# A minibinder for a GRF-type domain protein

The target was a GRF-type domain-containing protein from the Brassiceae, possibly just one domain of the full protein.

Target sequence: MDLSSGSSRNSRNRGYGNRKMCACQLPAKIFTAWTDKNPGRRFYGCELYKEGGNDHCSYFAWFDEEEVKGWAKRALIQARDEIREKKKRINELTASINELTATVNELRMELEQKKVEKPGSREMVVYR

Starting binder, 63 residues: MTEEEFLERFRERFRRHVPDASDDDIDEAAIMVQAAQSGKDEPDYTEEGVEAAVEFVLRARRQ

Folding the sequences together gives this model.
Amino acid sequence: MDLSSGSSRNSRNRGYGNRKMCACQLPAKIFTAWTDKNPGRRFYGCELYKEGGNDHCSYFAWFDEEEVKGWAKRALIQARDEIREKKKRINELTASINELTATVNELRMELEQKKVEKPGSREMVVYR
Amino acid sequence: MTEEEFLERFRERFRRHVPDASDDDIDEAAIMVQAAQSGKDEPDYTEEGVEAAVEFVLRARRQ
């Protein structure tokens, strides 16, 4: 009886390759790693992290079976670090904008109070 | 704290609980935690967040 090659070749590996299932019986999602060791390397995982930490599933398997190495790895790490630095700068500028906006609003309120106390006085343009 | 500081504290805490974890085990755990936090509108990069992440991974490993 010689069934080994046909059965093995048509086995679950080939039918399985289209979809990974986590222990929760749901299709696994693809995520991207950004650690120094595996920058840009994709993996399958459960979505429970995103939904607030239900711990029913710890499914993990590499989508990209080869590690990123050499020049491509260094380039990805550098790009990641530049993006992090730009995000940090954006956050700092956003905080500065919020602070200035609050100051402008305070000055507008002070100016409006002075208009209520002395309406019409602003027509006196003072150039000295 | 920064994501980088958060992940470093996660690695330290995780290794205390799993002292024989390989570098690959630790990196994979950190990757799972990083992905979970990066999907949130407001990542929980706090000391409580580090503790919660470690507990999650430890619980997941016991399954």
């Amino acid at each position: 009886m010689d069934l080994s090659s046909g059965s093995s070749r048509n086995s679950r590996n080939r039918g399985y390759g289209n979809r990974k299932m986590c222990a929760c019986q749901l299709p696994a999602k693809i995520f991207t790693a950004w650690t120094d060791k595996n920058p840009g390397r994709r993996f399958y995982g459960c979505e429970l992290y995103k939904e607030g930490g239900n711990d029913h599933c710890s499914y993990f398997a590499w989508f990209d079976e080869e590690e990123v190495k050499g020049w491509a790895k260094r380039a990805l790490i550098q790009a990641r670090d530049e993006i992090r630095e730009k995000k940090k700068r954006i956050n700092e500028l956003t905080a500065s904008i919020n602070e200035l906006t609050a100051t402008v609003n305070e000055l507008r309120m002070e100016l409006e109070q002075k208009k209520v106390e002395k309406p019409g006085s602003r027509e006196m343009v003072v150039y000295r | 704290m920064t994501e980088e500081e958060f992940l470093e504290r996660f690695r330290e805490r995780f290794r205390r609980h799993v002292p024989d974890a390989s570098d690959d085990d630790i990196d994979e755990a950190a990757i799972m935690v990083q992905a979970a936090q990066s999907g949130k509108d407001e990542p929980d990069y706090t000391e409580e967040g580090v503790e919660a992440a470690v507990e999650f991974v430890l619980r997941a490993r016991r399954q």

The site combined aromatic strand and loop residues, including target Phe31, Phe43, Tyr49, Phe60 and Trp62, with a polar loop running from Thr35 to Asn38. The binder's second helix lay across both, while its first and third helices added contacts. All structures and binding outcomes here were computed, not measured.

## Helices 2 and 3 around target Tyr49

The first variant was A35Q+V57Y. Binder Ala35 rested against target Phe31, and Val57 had no lasting contact. The pair yielded a predicted tighter binder and became the running best. The binder repositioned, Gln35 kept Phe31, and Tyr57 reached target Tyr49. Added aromatic contact may have helped, though neither edit was tested alone.

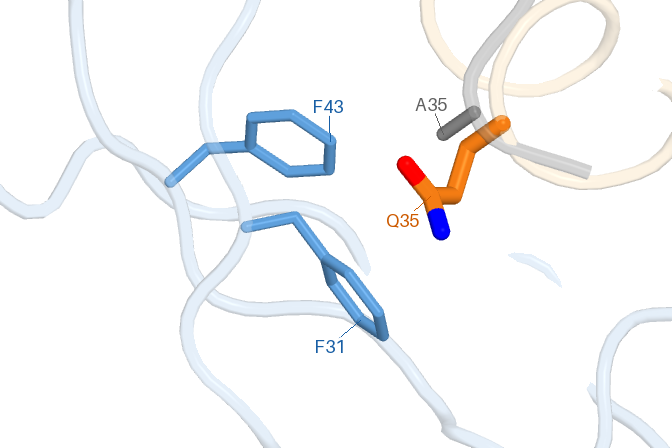
A35Q beside target Phe31 and Phe43, with the old side chain gray, the new one orange and target residues blue. Each close-up shows one of several predicted models, with close polar atoms joined by dashes; the discussion ignores those that don't recur across predictions.

In R62H+Q63F, binder Arg62 had no stable partner and Gln63 only grazed target His56. Predicted binding was essentially unaffected, and the running best stayed. Neither new side chain engaged the target. The binder moved, with gains and losses elsewhere that perhaps cancelled.

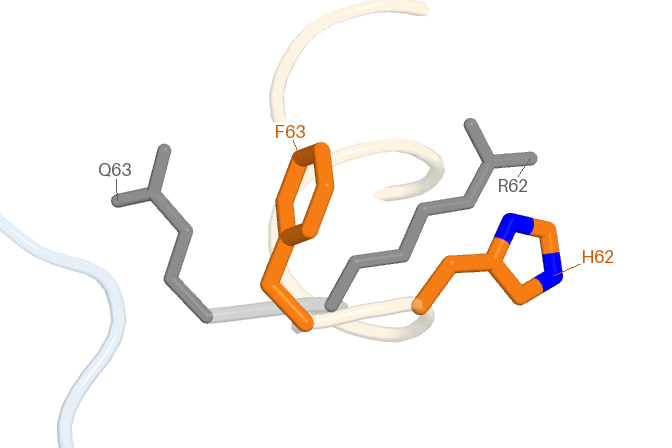
R62H+Q63F, with the old binder overlaid on the new pose and no target residue near enough to draw.

K40R replaced a binder lysine that formed a salt bridge with target Glu51. This variant seemed, in the model, to bind about as strongly as the running best, and was not kept. Arg40 lost the bridge, suggesting that it contributed little.

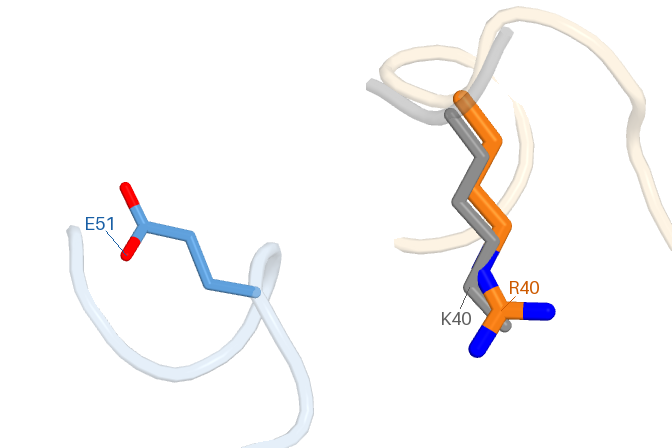
K40R near target Glu51.

M32H changed a binder methionine lying against target Tyr49, Ser58 and Phe60. The prediction placed it below the running best. His32 hydrogen-bonded to the backbone of target Ser58 and Tyr59 but left Tyr49, and the binder shifted. A flexible, nonpolar chain probably suited these aromatic surroundings better than a polar ring.

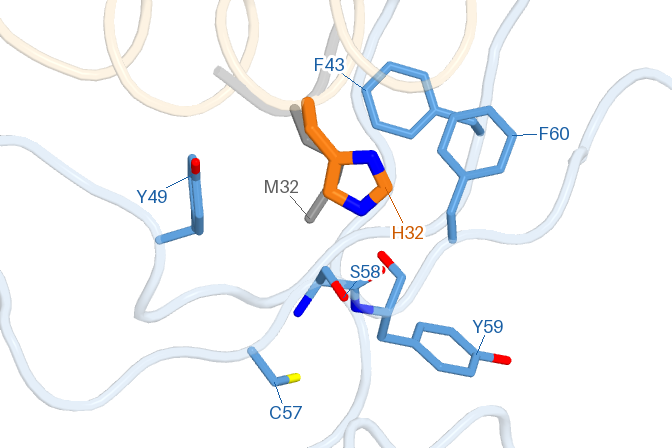
M32H among target Tyr49, Ser58, Tyr59 and Phe60.

## Along helix 2 and its flanks

In D20R+E28L, binder Asp20 had no regular contact, while Glu28 leaned on target Phe60. The binder bearing both was predicted to engage far less tightly than the running best. No reliable pose emerged, so contacts could not explain the loss or assign it to either edit.

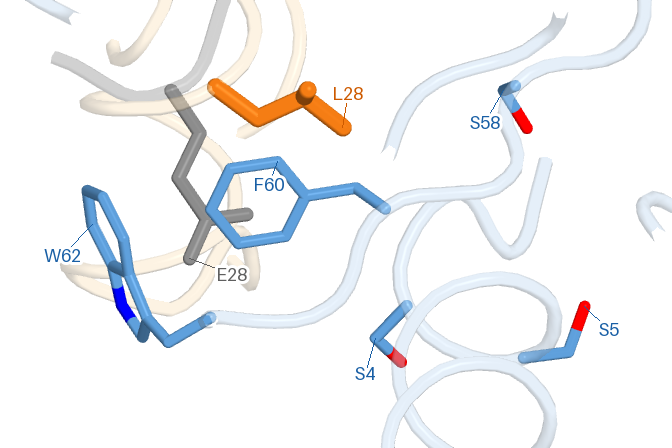
E28L with target Ser58, Phe60 and Trp62.

I26V+V33T altered binder Ile26, which had no persistent target contact, and Val33, which brushed target Tyr49. It yielded a tighter binder in the model and became the running best. Neither new residue held the target, but binder Glu4, Ala36 and Ala53 gained contacts with target Arg84, Lys50 and the Glu51 side of the site, respectively. The effect was probably indirect, perhaps through how the helices settled together.

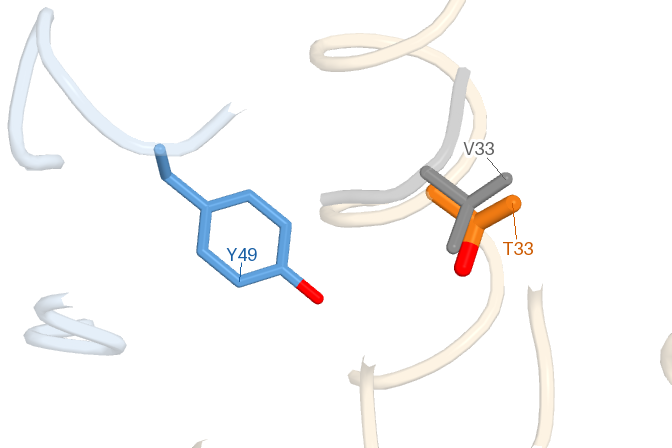
V33T near target Tyr49.

K40R+F56Y revisited binder Lys40, bridged to target Glu51, and changed Phe56, which met target Tyr49, Lys50, Glu51 and His56. Computed binding hardly changed, and neither edit was kept. This time Arg40 retained the bridge. Tyr56 stayed against Tyr49 and His56 and hydrogen-bonded to the Lys50 backbone, so either ring appeared acceptable.

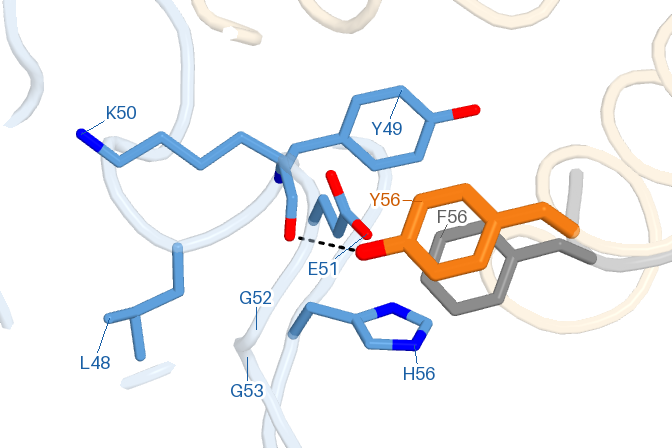
F56Y among target Tyr49, Lys50, Glu51 and His56.

In D24S+Q35F, binder Asp24 paired with target Lys37 while sitting near the like-charged Glu67, and Gln35 touched target Phe31. This variant appeared to bind less strongly than the running best in the prediction. Ser24 lost the salt bridge. Phe35 added target Tyr49 and Lys50, but binder Gln37 and Lys40 released target Glu51. Either the missing charge or the bulkier ring could have been responsible.

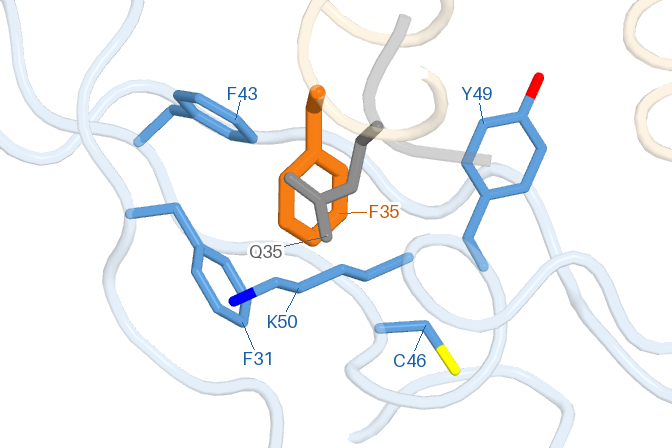
Q35F with target Phe31, Tyr49 and Lys50.

V26I+Y57V reversed earlier edits at binder Val26, which lacked target contacts, and Tyr57, which by then only skimmed target Tyr49. The computation put it below the running best. The restored residues' own contacts were much the same, yet those gained with I26V+V33T vanished. This hinted at an indirect role for Val26 without separating it from Tyr57.

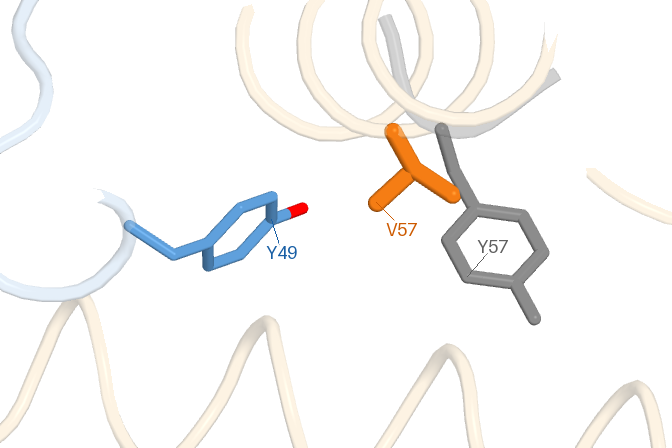
Y57V beside target Tyr49.

Q37L removed a binder glutamine that hydrogen-bonded to target Glu51. The resulting binder was expected to engage about as tightly as the running best, which stayed. Leu37 lay against Glu51 instead, so the hydrogen bond seemed dispensable.

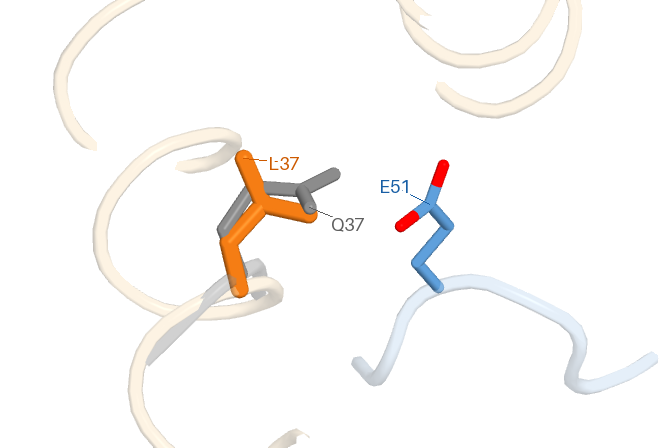
Q37L beside target Glu51.

In Q34Y+R61K, binder Gln34 lightly touched target Trp34, Thr35 and Arg84, and Arg61 hydrogen-bonded to the target Ser58 backbone. The pair yielded a predicted equivalent of the running best and was set aside. The binder resettled, with Tyr34 making no lasting contact and Lys61 resting on Ser58. Neither original interaction looked essential.

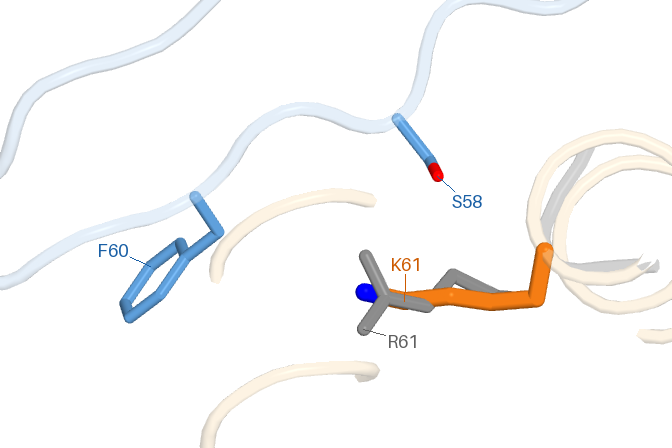
R61K near target Ser58 and Phe60.

## The middle of helix 2

In I31V+A36W, binder Ile31 nestled among target Ala33, Thr35, Phe43, Phe60 and Trp62, while Ala36 met target Tyr49 and Lys50. Predicted binding suffered greatly. The shorter Val31 no longer reached Trp62. Trp36 kept alanine's partners, but nearby hydrogen bonds to target Glu51 disappeared. An underfilled hydrophobic patch, crowding by tryptophan, or both could account for this.

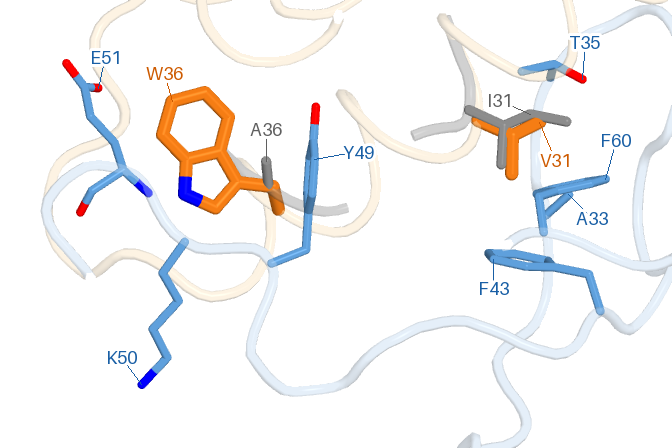
I31V+A36W with target Ala33, Phe43, Tyr49, Lys50 and Phe60.

A36L changed only binder Ala36, next to target Tyr49 and Lys50. It seemed to bind about as strongly as the running best in the model, and was not kept. Leu36 retained both partners, and the same Glu51 hydrogen bonds disappeared. Their loss alone therefore probably did not explain the previous result.

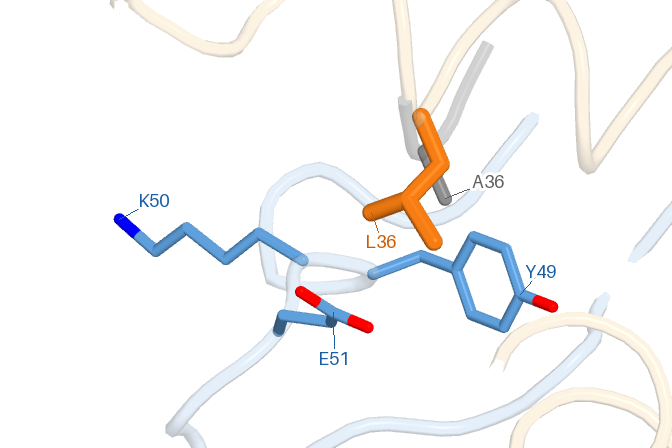
A36L beside target Tyr49, Lys50 and Glu51.

## The target's polar loop and Ser58 surface

D27E lengthened a binder aspartate that hydrogen-bonded to target Thr35 and Asn38 and lay against Lys37. The prediction placed it above the running best, which it replaced. Glu27 kept those contacts, while binder Glu3 and Glu4 gained salt bridges to target Arg84 and Arg80, respectively, although Glu4 also neared the like-charged target Asp36. The extra methylene may have let helix 1 approach the arginines without sacrificing the loop.

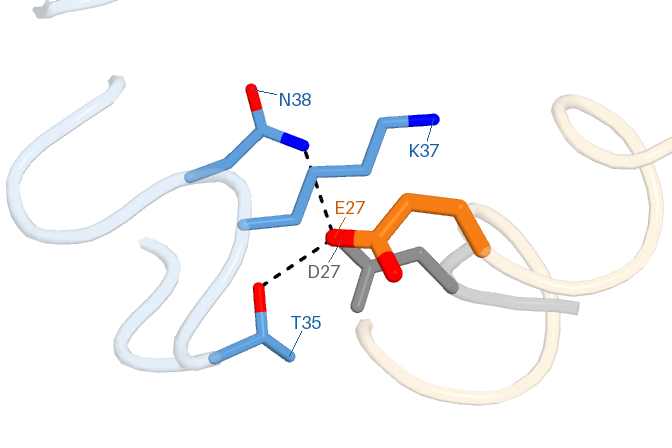
D27E with target Thr35, Lys37 and Asn38.

A60Y enlarged binder Ala60, which sat against target Tyr49, Cys57 and Ser58. The binder bearing it was predicted to engage far less tightly than the running best. Tyr60 lost those partners and touched only target His56, probably because its ring could not fit where a methyl group had.

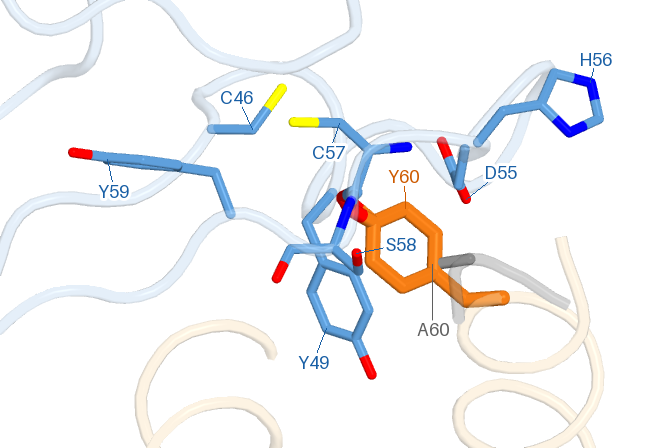
A60Y among target Tyr49, His56, Cys57 and Ser58.

E3D+A60L changed the same alanine, along with binder Glu3, which formed a salt bridge with target Arg84. It yielded a looser binder in the model. Asp3 preserved the bridge, whereas Leu60 kept target Tyr49 but traded Cys57 and Ser58 for His56. Bulk at position 60 was again the likelier cause, though E3D could not be excluded.

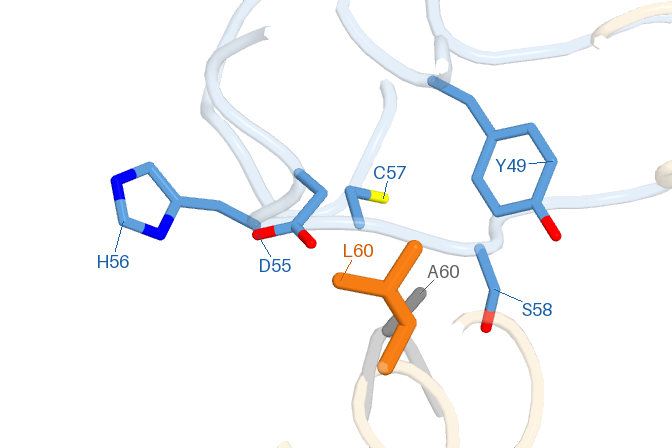
A60L among target Tyr49, His56, Cys57 and Ser58.

In E27Y+F56S, binder Glu27 held target Thr35, Lys37 and Asn38, and Phe56 lay against target Tyr49, Gly52 and His56. Predicted binding fell sharply, and the model found no dependable placement. Removing both a carboxylate and an aromatic contact plausibly cost too much, but their shares remained unknown.

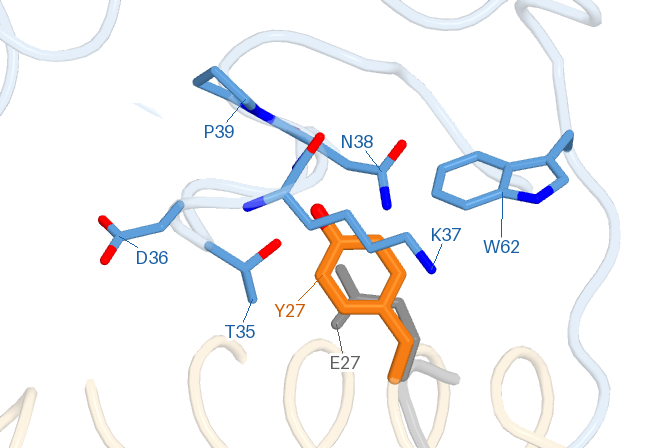
E27Y overlaid on the earlier design's pose, near target Thr35, Lys37 and Asn38.

## The whole interface

The best design carried I26V+D27E+V33T+A35Q+V57Y. It had a confidently modelled interface and was predicted to bind far better than the start.

Final binder: MTEEEFLERFRERFRRHVPDASDDDVEEAAIMTQQAQSGKDEPDYTEEGVEAAVEFYLRARRQ

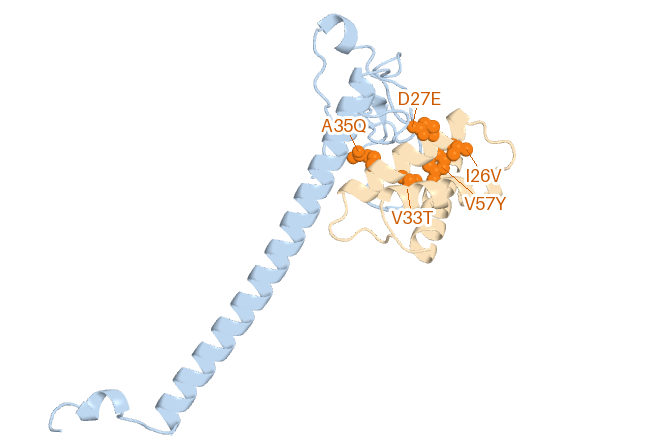
The final complex, with the target pale blue, the binder pale orange and side chains differing from the start as orange spheres.

The predictions favored a nonpolar center, with binder Ile31 against target Ala33, Phe43, Phe60 and Trp62, and Met32 spanning target Tyr49 and Phe60. Around Tyr49 they favored an aromatic ring at binder position 56 and a small side chain at 60. At the polar edge they preferred glutamate to aspartate at binder position 27, facing target Thr35 and Asn38, with acidic residues at 3 and 4 meeting target Arg80 and Arg84. Binder Gln35 with Tyr57, and Val26 with Thr33, were supported as pairs.

The clearest things to avoid were bulk at binder position 60 and histidine at 32. The combinations D20R+E28L, D24S+Q35F, I31V+A36W and E27Y+F56S were also disfavored, with no single edit isolated as the cause. Binder positions 37 and 40, beside target Glu51, tolerated the changes tried with little predicted effect.